# Side-chain changes in a minibinder against a BrnT family toxin

The target was a bacterial BrnT family toxin, and the starting design was a 63-residue helical minibinder. All structures and binding effects described here were computed rather than measured, and they may be mistaken.

Target sequence: MRIKFDPIKDAKNIAERGLPFSLVEDLDWETAIAREDRRKDYGERRVLVLAYLGSRLHAAVVTYQDGAVHVISLRKAHWKEVDWYEQQKGRQDSPAG

Starting design: MKKHSKKEKEKVAREFFKLTKGSPIVDLKNFNKFLKKNGFTDKESLIEMLFMYFEFEREARKQ

The predicted pose of the binder on its target:
């Protein structure tokens, strides 16, 4: 996976949250839930990804250009996002398939 | 790793979009399972095709 980001924002996120943006490659993409981030018209398509990093759910906002994932933000998920994630997974865990 | 054309990726991503009936939410467990059945096993394809999915979803919303 090719990952790109603003190195100034990356350094700030490391200092404030301990989360290098390169960790986006280490997210559990196999169990992630994704949706478009439509909070504003950004002039580009941004996708919100809720995925585990280890035992903790994280929220990443990413774009895609020129064969690379551009990381906009990476943080621990809020409790409401954890609840929403689990609701989506509960619907997918139906034994009927 | 990249053994498929962009057109093949678009076709498969659109097939999944139809299966979900244009859902604005993608469970990547289901998406990745579908992609693997169609010969896509790498994260780069997964992410590229995820963005193709959301292009289709955005276009459908404009109708």
């Amino acid at each position: 996976m090719r990952i790109k980001f603003d190195p100034i924002k990356d350094a700030k996120n490391i200092a404030e949250r301990g989360l290098p943006f390169s960790l986006v490659e280490d997210l559990d993409w196999e169990t992630a839930i994704a949706r478009e981030d439509r909070r504003k018209d950004y002039g580009e398509r941004r996708v919100l990804v809720l995925a585990y990093l280890g035992s903790r759910l994280h929220a990443a906002v990413v774009t895609y250009q020129d064969g690379a994932v551009h990381v906009i933000s990476l943080r621990k998920a809020h409790w409401k996002e954890v609840d929403w994630y689990e609701q989506q997974k509960g619907r997918q865990d139906s034994p009927a398939g | 790793m990249k053994k498929h054309s962009k057109k093949e990726k678009e076709k498969v991503a659109r097939e999944f979009f139809k299966l979900t009936k244009g859902s604005p939410i993608v469970d990547l467990k289901n998406f990745n399972k579908f992609l693997k059945k169609n010969g896509f096993t790498d994260k780069e394809s997964l992410i590229e095709m995820l963005f193709m999915y959301f292009e289709f979803e955005r276009e459908a919303r404009k109708q």

The binder's third helix lay across the target's strands, with Ile47, Leu50, Phe51 and Phe54 against a largely nonpolar surface and Glu48 against target Tyr64. Its charged end faced target Glu36, Arg38 and Arg45. Nearby, binder Val26, Leu28 and Lys29 formed backbone hydrogen bonds with target Ala34, Ala32 and Glu30, respectively.

Each mutant was compared with the parent sequence, the best design up to that point. All changes were in the binder.

## 1. Arg58Asp

Arg58Asp was predicted to leave affinity about as it was. In helix 3, Arg58 had formed a salt bridge with target Glu36 while lying near the like-charged Arg45. Aspartate reversed this, pairing with Arg45 but approaching Glu36, and the salt bridges of binder Glu55 and Arg61 disappeared. Either charge apparently met both attraction and repulsion here. The parent sequence was kept.

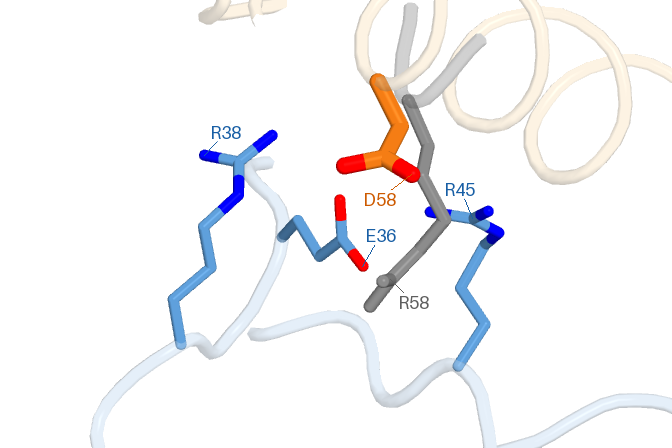
Arg58Asp near target Glu36, Arg38 and Arg45, with the old side chain in gray, the new one in orange and target residues in blue. Throughout, dashed lines are the polar contacts of just the one model drawn; the text goes by what most predictions agree on, which may be fewer bonds.

## 2. Lys29Gln + Phe54Ala + Glu55Pro

The Lys29Gln + Phe54Ala + Glu55Pro mutant compromised predicted affinity. Gln29 added contacts with target Thr31 and Lys89. However, Ala54 lost phenylalanine's packing against target Ala34, Arg35 and Val47, and Pro55 lost the salt bridge to Arg45. Binder Phe56 moved onto the target, suggesting that proline had distorted helix 3, though no single change could be blamed. None was kept.

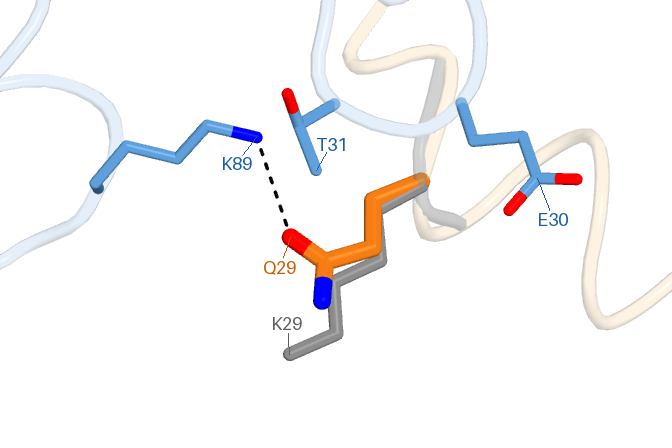
Lys29Gln with target Glu30, Thr31 and Lys89.

## 3. Val26Ala + Glu48Leu + Glu57Ile

Val26Ala + Glu48Leu + Glu57Ile was expected to weaken the complex greatly. In the parent sequence, these positions had contacted target Ala34, Tyr64 and Arg38, respectively, the last through a salt bridge. The mutant could not be placed reliably on the target, so there were no new contacts to interpret, and it was dropped.

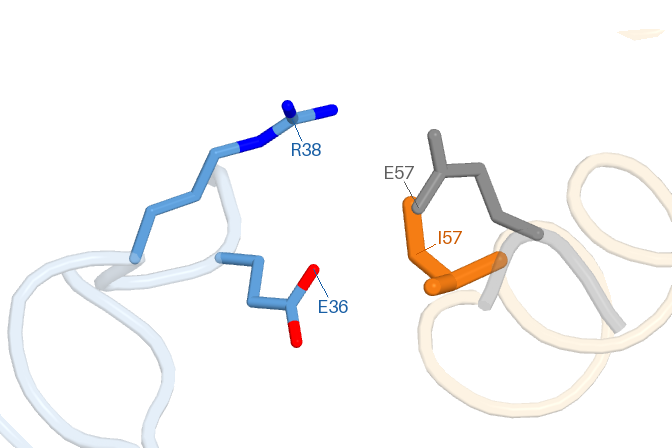
Glu57Ile with target Glu36 and Arg38.

## 4. Ile47Val + Glu48Met + Arg61Gln

The predicted outcome of Ile47Val + Glu48Met + Arg61Gln was a large loss of binding. The binder shifted, and all three helix 3 positions lost steady contact, including Ile47's nonpolar packing, Glu48's contact with target Tyr64 and Arg61's salt bridge to target Glu36. Binder Leu46 and Met49 met the target instead, evidently a poor exchange. The parent sequence stood.

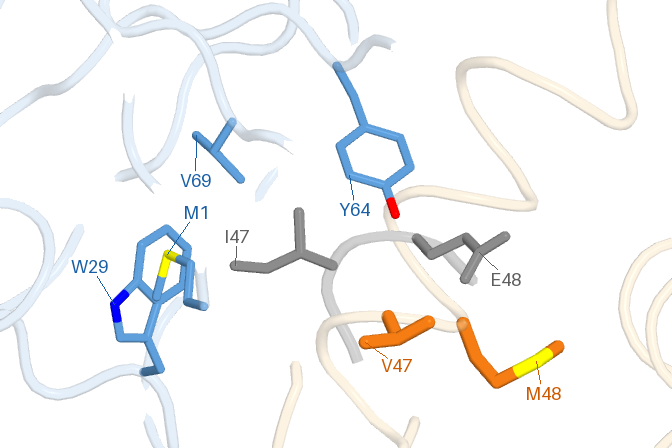
Ile47Val and Glu48Met with target Met1, Trp29, Tyr64 and Val69.

## 5. Asn32Arg

With Asn32Arg, the binder's modelled hold was essentially unchanged. In helix 2, a hydrogen bond to target Glu30 became a salt bridge. Charged groups pay to shed water, which may explain why the new pair offered no advantage. The change was not kept.

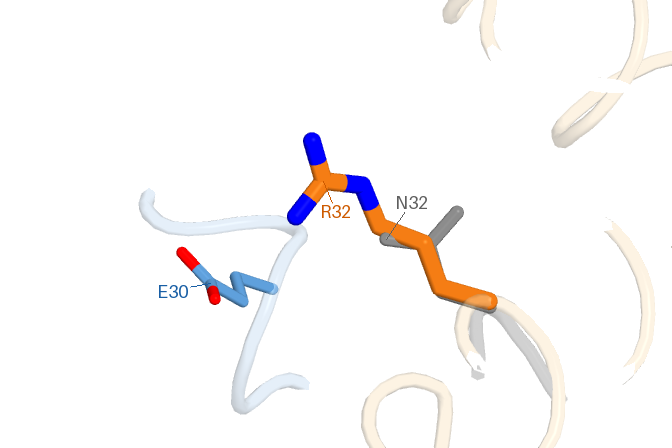
Asn32Arg with target Glu30.

## 6. Ile47Ala

My read on the prediction for Ile47Ala was probably no real difference in affinity. Isoleucine had packed against target Met1, Trp29, Tyr64 and Val69, whereas alanine reached only Tyr64. Binder Asn32 gained a hydrogen bond to the Trp29 backbone, perhaps compensating. Ile47 stayed, although its bulk seemed dispensable.

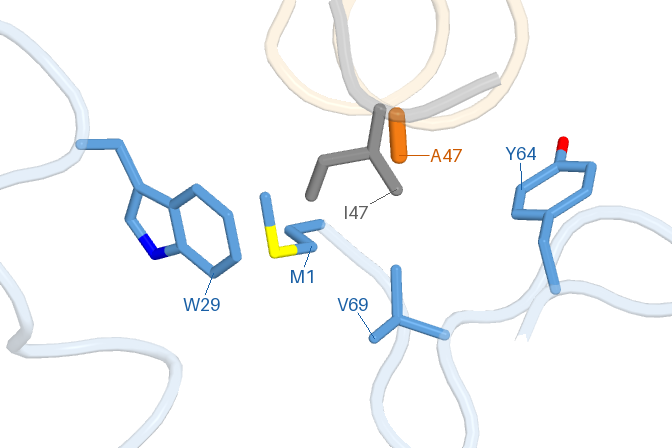
Ile47Ala with target Met1, Trp29, Tyr64 and Val69.

## 7. Leu28Trp + Lys29Ala + Glu55Asp

Leu28Trp + Lys29Ala + Glu55Asp left computed affinity roughly where it was. Tryptophan preserved leucine's packing against target Trp29 and Ala32, and the shorter Asp55 still paired with target Arg45. Ala29 lost the backbone hydrogen bond to target Glu30 and only grazed it. Most of the chemistry survived, and the parent sequence was retained.

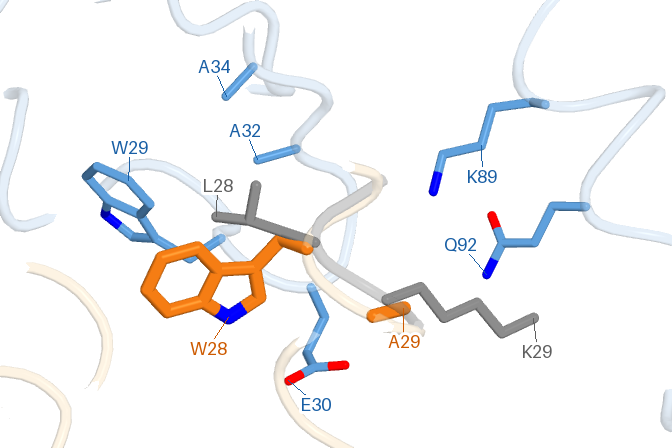
Leu28Trp and Lys29Ala near target Trp29, Glu30, Ala32 and Lys89.

## 8. Leu28Lys

The Leu28Lys mutation compromised predicted affinity. Lysine kept the backbone hydrogen bond and packing with target Ala32 but lost Trp29. Binder Lys43 also lost Trp29, and Ile47 lost target Val69. Since leucine and tryptophan had both been accommodated, a charge probably suited this nonpolar spot in helix 2 poorly. Leu28 remained.

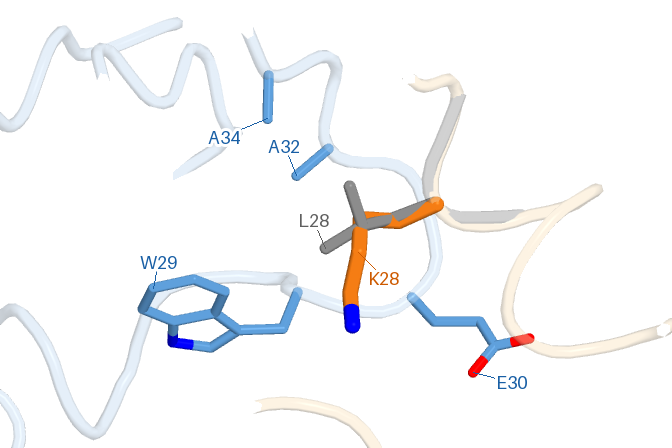
Leu28Lys with target Trp29, Glu30, Ala32 and Ala34.

## 9. Glu48Leu

Glu48Leu was expected to weaken the complex severely, and no reliable binding arrangement emerged. This change alone was thus enough to reproduce the third mutant's setback, and Glu48Met became a suspect in the fourth. Glutamate's packing against target Tyr64 did not explain such a large effect. Possibly a nonpolar residue here made other orientations of helix 3 competitive. Glu48 was retained.

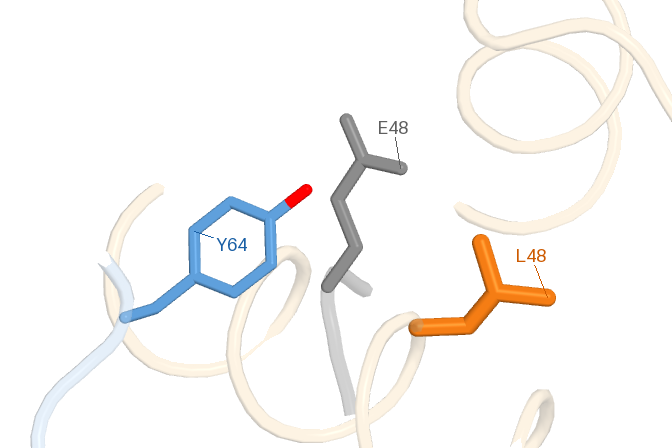
Glu48Leu with target Tyr64.

## 10. Leu28Ile

The computed outcome of Leu28Ile was no real change in binding. Isoleucine preserved the contacts with target Trp29 and Ala32 and added packing against Glu30. Nonpolar character seemed to matter more here than exact shape. The parent sequence was kept.

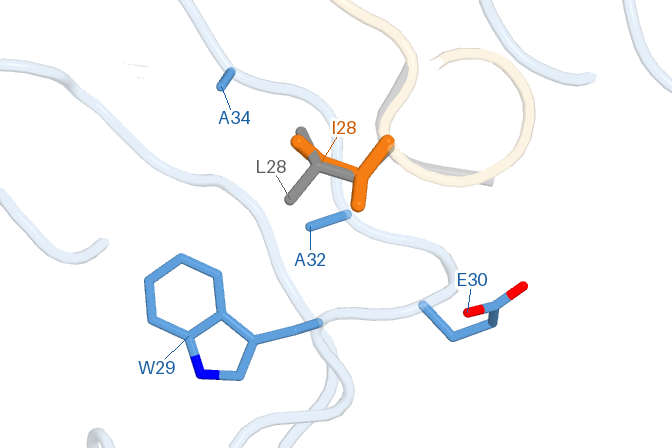
Leu28Ile with target Trp29, Glu30, Ala32 and Ala34.

## 11. Lys29Tyr + Phe51Val + Arg58Lys

With Lys29Tyr + Phe51Val + Arg58Lys, the predicted hold on the target stayed about the same. Tyr29 kept the backbone hydrogen bond, and Lys58 paired with target Asp41 instead of Glu36. The smaller Val51 lost target Val47 and Val62, kept Thr63 and Tyr64, and gained Arg45. Binder Leu50 now reached Val47, so repacking may have offset the missing ring. None of the changes was adopted.

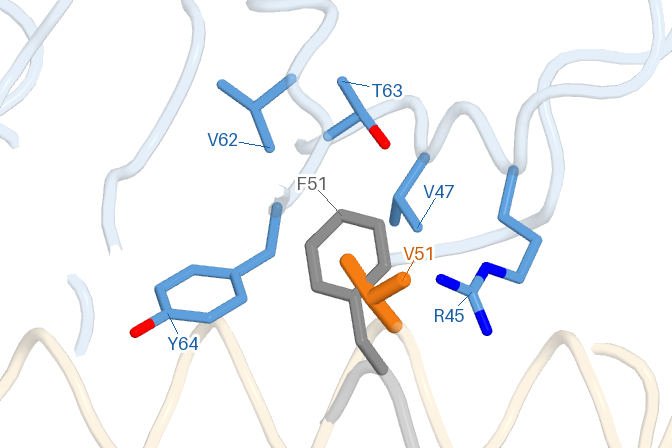
Phe51Val with target Arg45, Val47, Val62, Thr63 and Tyr64.

## 12. Phe54Leu

My read on the prediction for Phe54Leu was probably a gain in affinity. Leucine kept the packing against target Arg35 and Val47 but gave up Ala34, so added contacts could not explain the result. A medium-sized side chain may have fitted these strands better than a rigid ring, while still reaching a surface that alanine had missed. This mutant became the parent sequence.

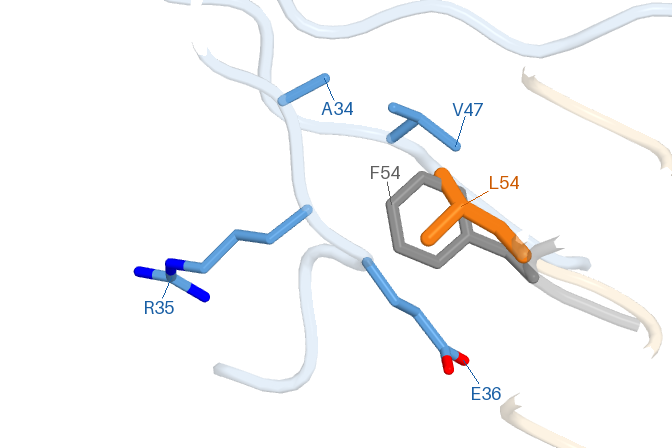
Phe54Leu with target Ala34, Arg35, Glu36 and Val47.

## 13. Glu59Lys

Glu59Lys left predicted affinity much as it was. Neither residue at this helix 3 position made steady contact with the target, which probably explained why reversing the charge mattered so little. The change was not carried forward.

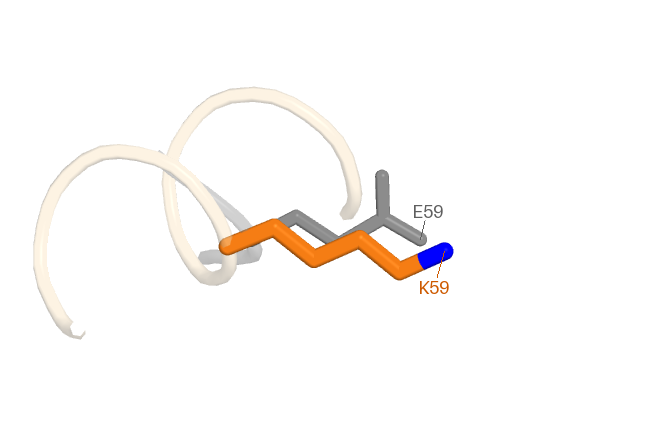
Glu59Lys, with no target residue close enough to be drawn.

## 14. Val26Met

The Val26Met mutation lowered computed affinity. Methionine kept the loop's backbone hydrogen bond to target Ala34 and even added packing against it, so the contacts did not explain the loss. Beta-branched valine favors an extended backbone and may have held the loop better for pairing with the target's strand. Val26 stayed.

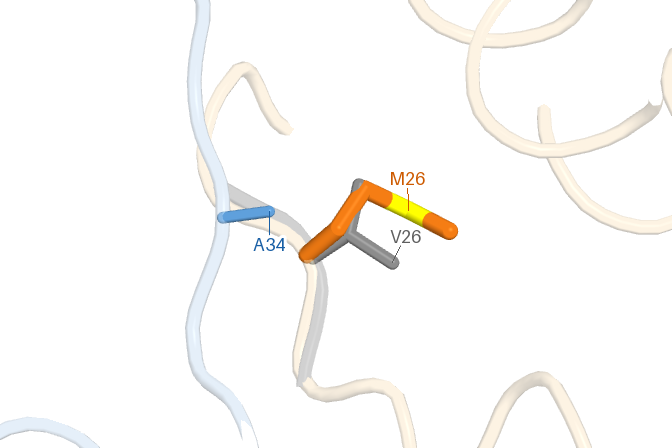
Val26Met with target Ala34.

## 15. Leu19Ala

Leu19Ala was expected to leave the complex essentially unchanged. Leu19, in helix 1, had only brushed target Ala96, and alanine made no steady contact. That peripheral touch apparently contributed little. The parent sequence was retained.

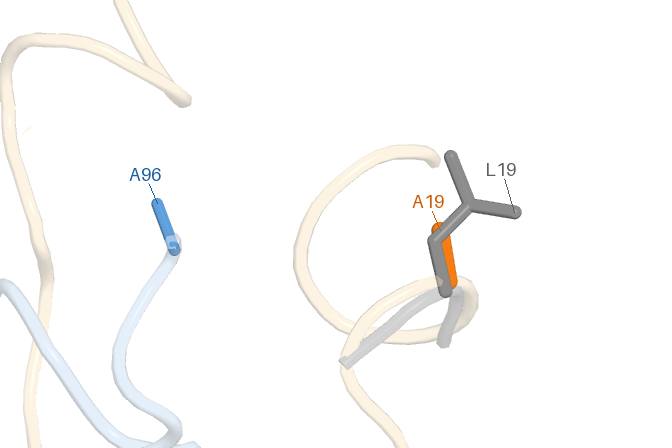
Leu19Ala with target Ala96.

## 16. Met1Gln + Lys29Glu + Lys43Arg

The predicted outcome of Met1Gln + Lys29Glu + Lys43Arg was a gain in binding. Binder position 1 made no steady contact before or after. Glu29 kept its backbone hydrogen bond, packed against target Thr31 and formed a salt bridge with target Lys89.

In helix 3, Arg43 preserved lysine's packing against target Met1 and Trp29 and its hydrogen bond to the Glu25 backbone. It added another to the Leu27 backbone and a salt bridge to Glu30, as suits a guanidinium group with several hydrogen-bond donors. Either new charge pair could have helped, but the changes were not tested separately. All three were kept.

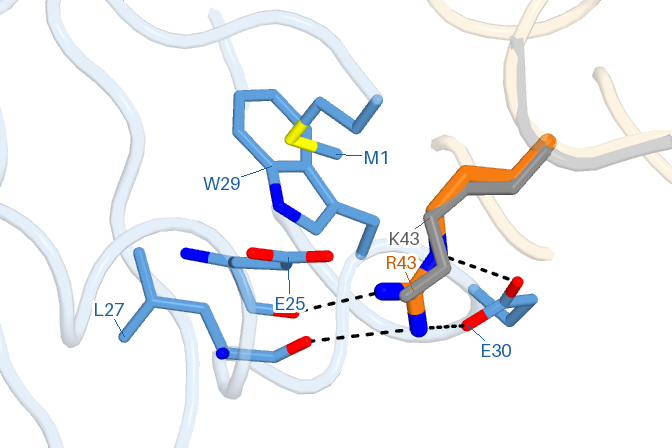
Lys43Arg with target Met1, Glu25, Leu27, Trp29 and Glu30.

## What this target wants from a binder

The best design carried Met1Gln + Lys29Glu + Lys43Arg + Phe54Leu. It was predicted to bind far better than the starting design, with a confidently modelled interface.

Final design: QKKHSKKEKEKVAREFFKLTKGSPIVDLENFNKFLKKNGFTDRESLIEMLFMYLEFEREARKQ

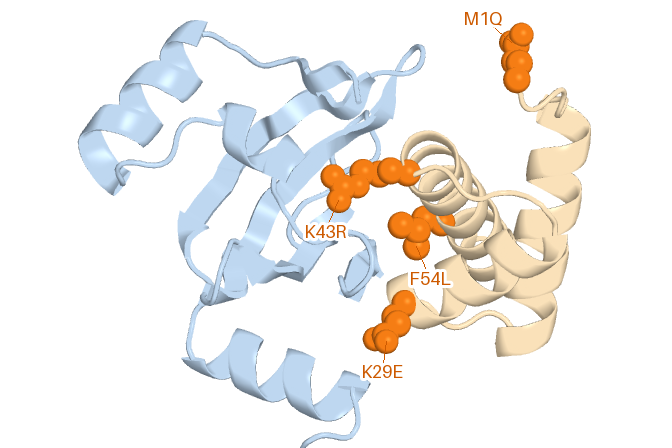
The whole final complex, with the target in pale blue, the binder in pale orange and side chains that differ from the start as orange spheres.

The predictions favored backbone pairing with target Glu30, Ala32 and Ala34, with valine at binder position 26 and a nonpolar residue at 28. Along helix 3, they favored nonpolar side chains at 47, 50, 51 and 54 over the target's strands. Leucine was preferred at 54, while smaller residues were tolerated at 47 and, alongside other changes, at 51. Glu48 beside target Tyr64 appeared especially important to preserve.

Around this core, the predictions favored binder Glu29 and Arg43, tested only together, facing target Lys89 and Glu30. Changes at binder positions 19, 32, 58 and 59 offered little. The predictions argued against nonpolar replacements for Glu48, lysine at 28 and methionine at 26 and, less conclusively, against combining alanine at 54 with proline at 55.